# A minibinder against an acidic surface of TerB

The starting design is a 93-residue helical minibinder that rests its third helix against the tellurite resistance protein TerB from Sphingomonas, with its first helix supporting one side. All structures and binding effects described here are computed predictions, not experimental observations.

Target sequence: MMIDQIARVLANLSLALDYSGEIIDSDEIVRIQEIMGADMQALDPESRKMLSDAFRRIAPEYDGIFREAVENMPEDFGLEDEDLD

Starting design: PSAAELANMDDSAASKAFDLVGRLDKEDDDEIIEEVEEYVEELEEVAKIMGSKKARVRKRFILRRVEAVAYKKNLKKLLKFVKEQFERLSRPA

Computed backbone of the complex, before any changes:
Amino acid sequence: MMIDQIARVLANLSLALDYSGEIIDSDEIVRIQEIMGADMQALDPESRKMLSDAFRRIAPEYDGIFREAVENMPEDFGLEDEDLD
Amino acid sequence: PSAAELANMDDSAASKAFDLVGRLDKEDDDEIIEEVEEYVEELEEVAKIMGSKKARVRKRFILRRVEAVAYKKNLKKLLKFVKEQFERLSRPA
């Protein structure tokens, strides 16, 4: 429940960055995405799994290309790599 | 290549990626699309040489930004190309 709400906030912010047009420079967009991923990767393994599952659970709330993007956020943010230390 | 040489290659590749993505957002030009495709392939090769999971994560975010621009501009050929690149980054599993 709470983890799904947090995942939805993160997914919405990540998509908003990518689709911001020229409001934010592309290098800054990627830098912010990397920082978000790094903070998520710093979670303990159980918390990373909970977040990864949450992204996949909320993905059907999105349509088309956005659904595919959210489904892949665990991989995009690097949450499922072994030995993230 | 030395660690310093790899870092320089990565920095140069990232700078070019950001320039190309910015140009895609502003311009409808087939030559720019071809340059993006070549550059994305070069980034893939650099990521393989570096071998770092961090480099792969960065490449994925660059691809997501390219995907967003291609989607907004309805560039179907580029969208198909980006999907193929994501599949290559996910392999070999």

On binder helix 3, Arg60 forms salt bridges with target Glu75 and Asp76, and Arg64 also pairs with that aspartate. Binder Phe61 and Ile62 meet target Val30, while Arg65 hydrogen-bonds to target Ser26 and the nearby backbone. Farther along, binder Ala68, Tyr71 and Lys72 gather around target Tyr19. From helix 1, Phe18 lies against target Ser26, Asp27 and Val30.

Each round mutates the incumbent, the best binder so far.

## Helix 1 and the acidic target loops

Round 1 puts glutamate in place of Asp25 and arginine in place of Lys53. Computed binding goes up, and both are kept. Glu25 reaches target Gly21 and no longer holds its charge close to target Glu22, while Arg53 adds salt bridges with target Asp81 and Asp83. Less repulsion or more attraction could explain the gain.

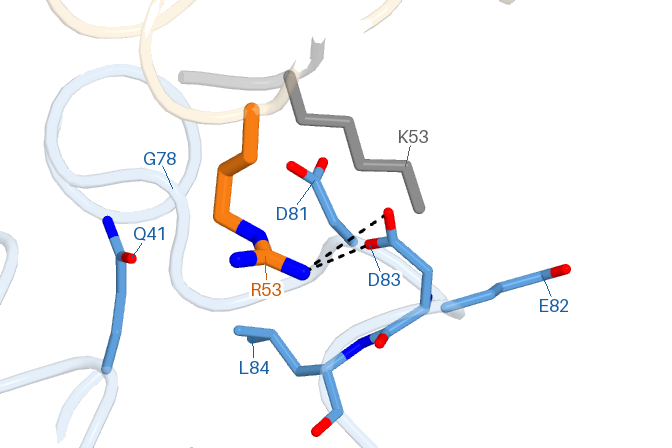
Arginine (orange, new) in place of Lys53 (gray, old), with target residues including Asp81, Asp83 and Leu84 in blue. Dashes in these pictures mark polar contacts in a single prediction; only those that persist from model to model count as bonds in the text.

In round 2, aspartate in place of Gly22 is predicted to be helpful and is carried forward. Glycine makes no steady contact, whereas aspartate hydrogen-bonds to both the side chain and backbone of target Ser26. These bonds apparently outweigh the like charge of nearby target Asp25.

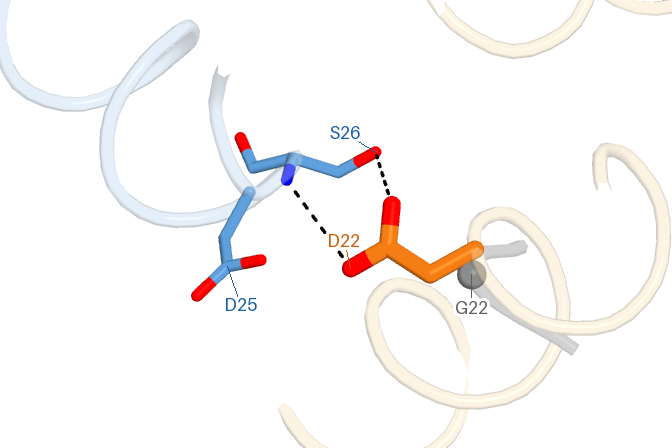
Aspartate in place of Gly22, beside target Asp25 and Ser26.

## The binding face of helix 3

With lysine in place of Arg60 and asparagine in place of Arg65, round 3 is far inferior by the score and is rejected. The variant cannot be placed reliably on the target, so its contacts are unknown. Lysine retains the charge, but asparagine is probably too short to reproduce the hydrogen bonds from Arg65 to target Asp18, Gly21 and Ser26.

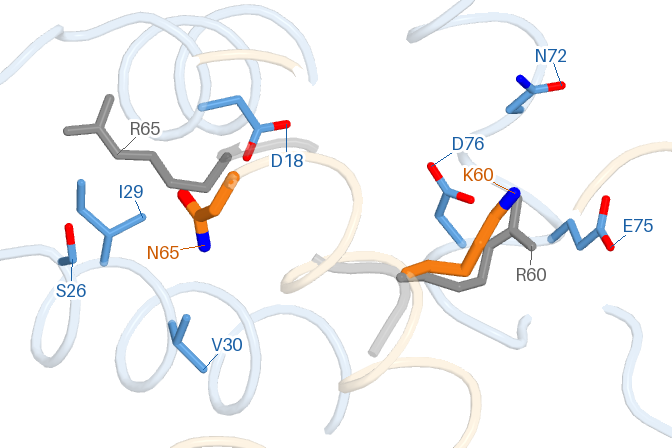
Lysine in place of Arg60 and asparagine in place of Arg65, with target Asp18, Ser26, Glu75 and Asp76.

Round 4 combines lysine in place of Arg53, alanine in place of Lys59 and leucine in place of Phe61. The modelled interaction gets stronger, and this becomes the incumbent. Leu61 keeps target Val30, Gln33 and Phe77 as neighbours and trades target Asp76 for Glu34. Position 59 has no steady contact either way. Position 53 loses its salt bridges, suggesting they are dispensable, but no single mutation can be credited.

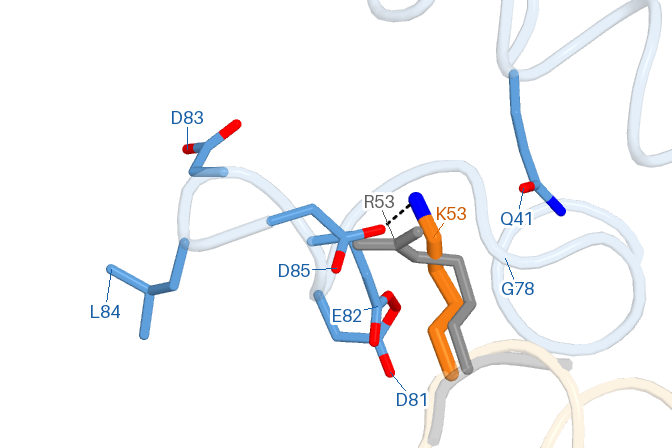
Lysine in place of Arg53, near target Gln41, Asp81, Asp83 and Asp85.

Isoleucine in place of Val57 and leucine in place of Ile62, in round 5, are predicted to be harmless, but bring no gain and are dropped. Position 57 settles against target Gly78 while position 62 eases away from target Val30, small shifts that may cancel.

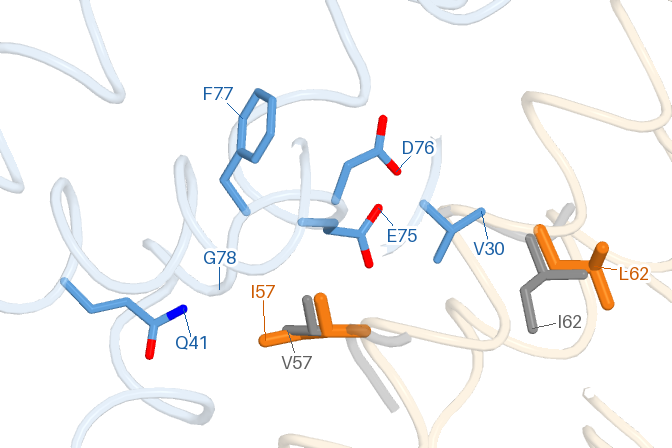
Isoleucine in place of Val57 and leucine in place of Ile62, with target Val30 and Gly78.

Round 6 introduces asparagine in place of Arg60, phenylalanine in place of Arg65 and lysine in place of Ser90. Computed binding goes down sharply, and the incumbent stands. No dependable bound arrangement emerges. Ser90 only grazes target Glu75, so losing the arginines' salt bridges and hydrogen bonds is the likelier cause.

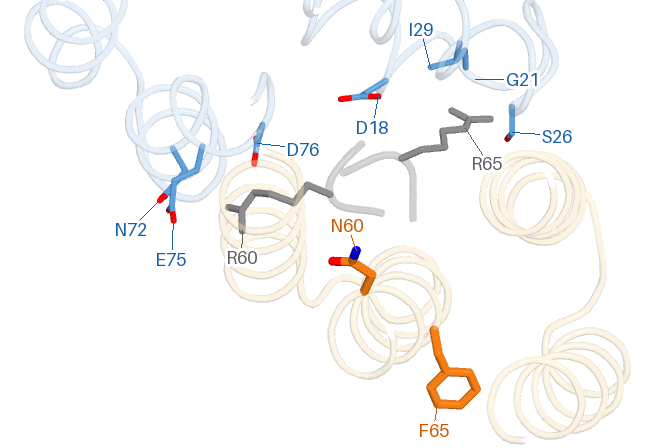
Asparagine in place of Arg60 and phenylalanine in place of Arg65, overlaid on the incumbent's pose near target Asp18, Ser26, Glu75 and Asp76.

In round 7, leucine in place of both Arg60 and Ala68 is predicted to be harmful and is not kept. Leu60 still touches target Glu75 and Asp76 but cannot form salt bridges, and Leu68 meets target Asp18 and Tyr19 as alanine does. The lost charge pairing is a plausible cause, though added bulk at 68 may contribute.

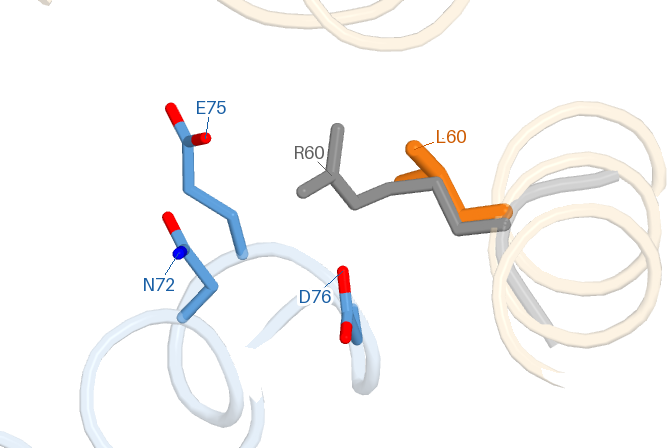
Leucine in place of Arg60, beside target Asn72, Glu75 and Asp76.

Round 8 has lysine in place of Arg58, aspartate in place of Glu67 and methionine in place of Leu79. The modelled interaction gets much weaker, and the variant is discarded. Lys58 stays against target Glu34, but positions 67 and 79 lose touch with target Ile65, and binder Asp22 and Arg60 lose some packing. The shorter aspartate may loosen one end of the interface, although its effect is not isolated.

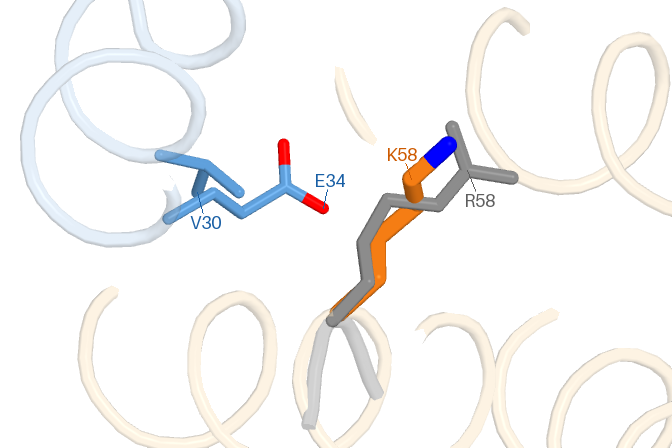
Lysine in place of Arg58, with target Val30 and Glu34.

Arginine in place of Asp11 and serine in place of Lys53 leave computed binding about level in round 9, so neither is retained. Position 11 remains off the interface. Where lysine leans on target Gln41 and Asp85, serine hydrogen-bonds to target Gln41, Asp81 and, through backbone, Asp83. A small polar residue thus seems adequate here.

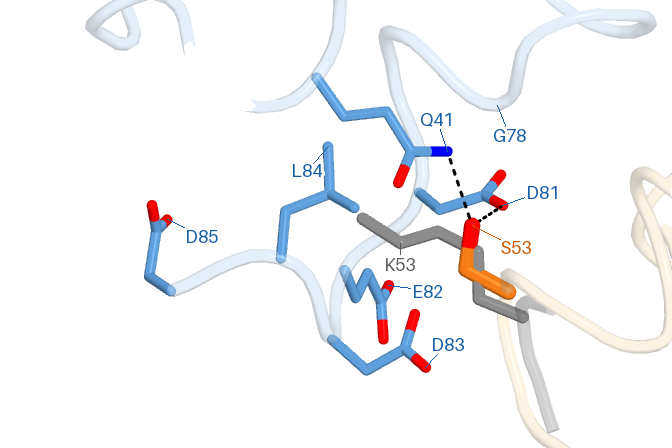
Serine in place of Lys53, near target Gln41, Asp81 and Asp83.

Round 10, with methionine in place of Arg65 and aspartate in place of Ala68, is far inferior by the score and is set aside. The binder's placement becomes uncertain. Methionine cannot supply arginine's hydrogen bonds, and aspartate would bring negative charge next to target Asp18, so either could be responsible.

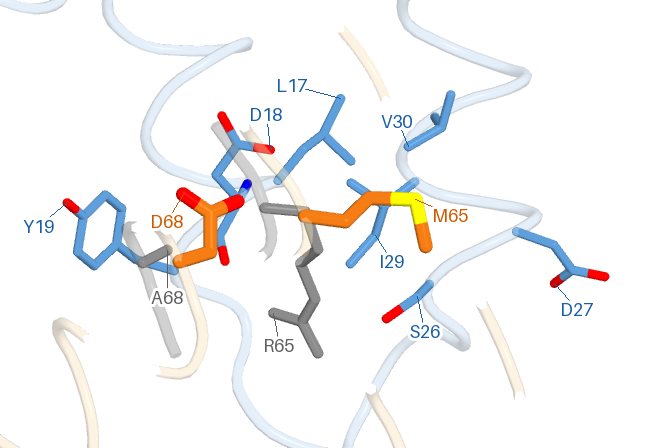
Methionine in place of Arg65 and aspartate in place of Ala68, overlaid on the incumbent's pose near target Asp18, Tyr19 and Ser26.

## Outlying positions and the surroundings of target Val30

Round 11 places alanine in place of Asn8 and valine in place of Glu44. The result is superior by the score and becomes the incumbent. Neither position contacts the target steadily, before or after. Elsewhere, binder Arg64 gains a hydrogen bond to the backbone of target Ser14, and Arg65 loses one to target Gly21. The contacts do not clearly explain the gain.

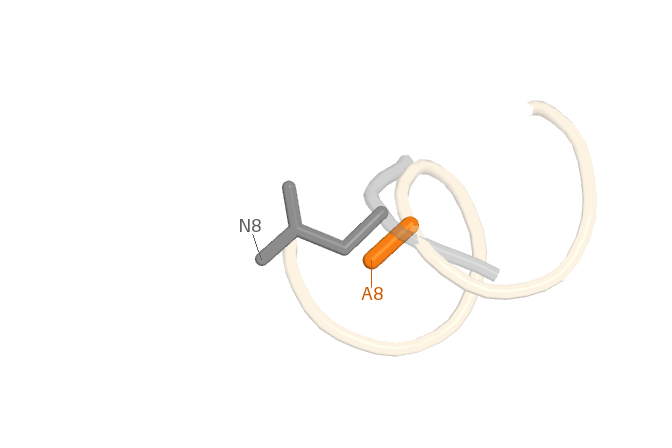
Alanine in place of Asn8, with no target residue near enough to draw.

In round 12, serine in place of Phe18 joins isoleucine in place of Val57 and leucine in place of Ile62. The modelled interaction hardly changes, and the incumbent remains. Ser18 keeps target Ser26 and Asp27 but loses Val30, which binder Leu62 still covers. Ile57 again meets target Gly78. The aromatic ring appears dispensable in this combination.

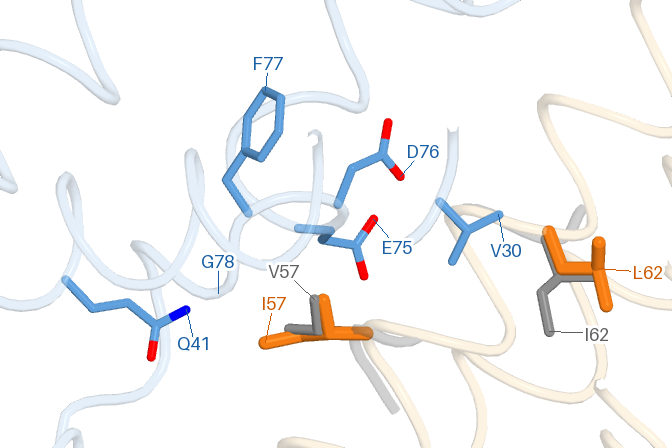
Isoleucine in place of Val57 and leucine in place of Ile62, near target Val30, Phe77 and Gly78.

Histidine in place of Lys53, with tyrosine in place of both Arg60 and Leu61, makes up round 13. The set is predicted to be very harmful and is rejected. Without a trustworthy complex, the cause is uncertain: the salt bridges from position 60 to target Glu75 and Asp76 cannot form, and Tyr61 may fit poorly beside target Val30, although phenylalanine is accommodated there.

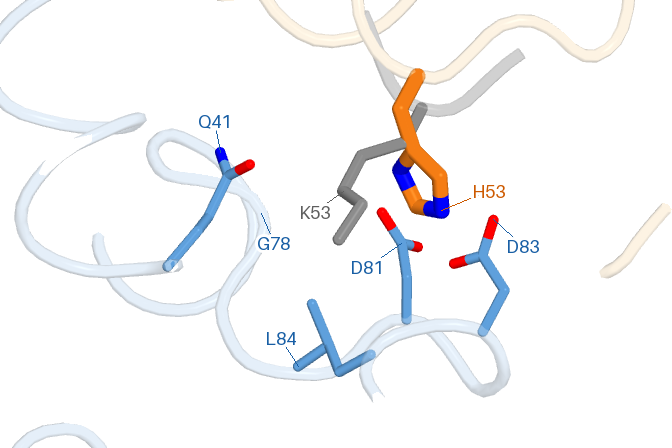
Histidine in place of Lys53, overlaid on the incumbent's pose near target Gly78, Asp81 and Leu84.

Round 14 brings proline in place of Ala3, alanine in place of Ser12 and serine in place of Phe18. Together they are predicted to be harmless, though none is adopted. Positions 3 and 12 lie outside the contact surface, and Ser18 again gives up target Val30 without evident cost.

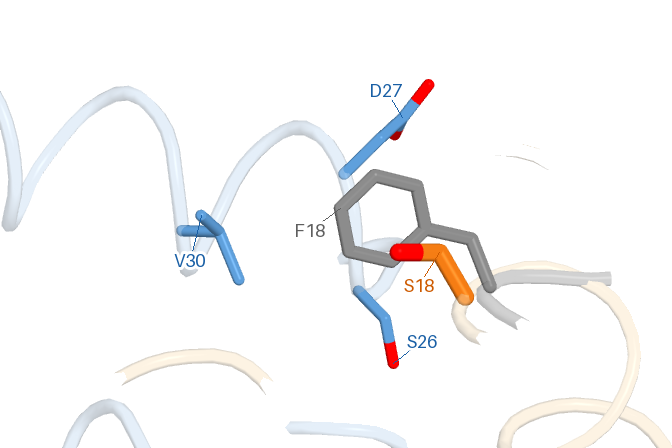
Serine in place of Phe18, beside target Ser26, Asp27 and Val30.

Round 15 tests lysine in place of Arg58 alone. Computed binding is essentially unchanged, and arginine stays. Both long, positive side chains rest against target Glu34. This suggests that the loss in round 8 involves the mutations at 67 or 79.

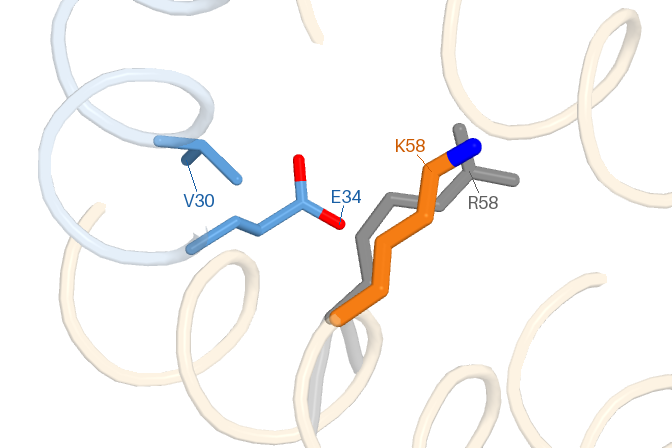
Lysine in place of Arg58, next to target Val30 and Glu34.

With phenylalanine in place of Arg58 and proline in place of Leu61, in round 16, the modelled interaction gets far weaker, and the incumbent holds. No reliable binding geometry is found. Proline probably distorts helix 3 where leucine meets target Val30, Gln33 and Glu34, while phenylalanine removes a positive charge beside that glutamate.

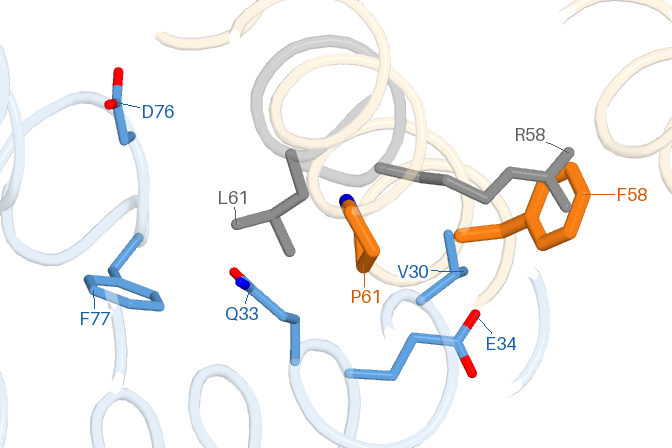
Phenylalanine in place of Arg58 and proline in place of Leu61, with target Val30, Gln33 and Glu34.

## The whole interface

The best design is that of round 11, far superior to the start by the score and with a confidently predicted interface. It differs from the start by Ala8, Asp22, Glu25, Val44, Ala59 and Leu61.

Final design: PSAAELAAMDDSAASKAFDLVDRLEKEDDDEIIEEVEEYVEELVEVAKIMGSKKARVRARLILRRVEAVAYKKNLKKLLKFVKEQFERLSRPA

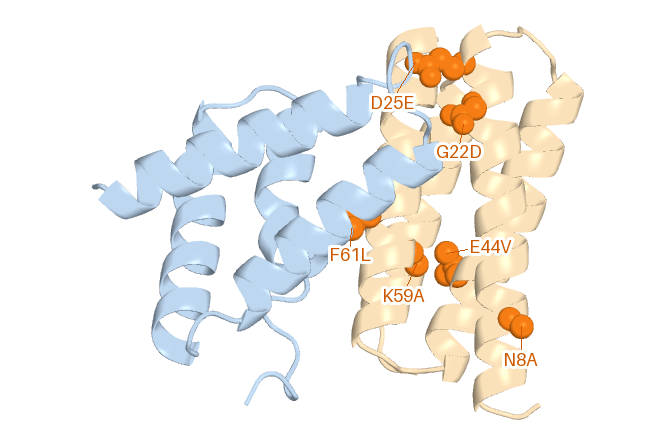
The final complex, with the target pale blue, the binder pale orange and side chains that differ from the start as orange spheres.

The predictions favor a helix that presents long, positive side chains to this acidic surface. Binder Arg60 pairs with target Glu75 and Asp76, Arg64 pairs with target Asp18 and Asp76, and Arg65 hydrogen-bonds to target Ser26 and the Asp18 backbone. Every variant lacking Arg60 or Arg65 fares worse, although neither is mutated alone.

Around these arginines, the favored design sets aliphatic residues at 61 and 62 against target Val30, Ala68 and Tyr71 against target Tyr19, and Glu67 against target Ile65. Aspartate at 22, bonding to target Ser26, is the only predicted gain traced to a single mutation. There is latitude for serine at 18 or 53 and lysine at 58. On the evidence of combined mutations, the predictions argue against replacing Arg60 or Arg65, shortening Glu67, putting bulk or negative charge at 68, or introducing proline into the middle of helix 3.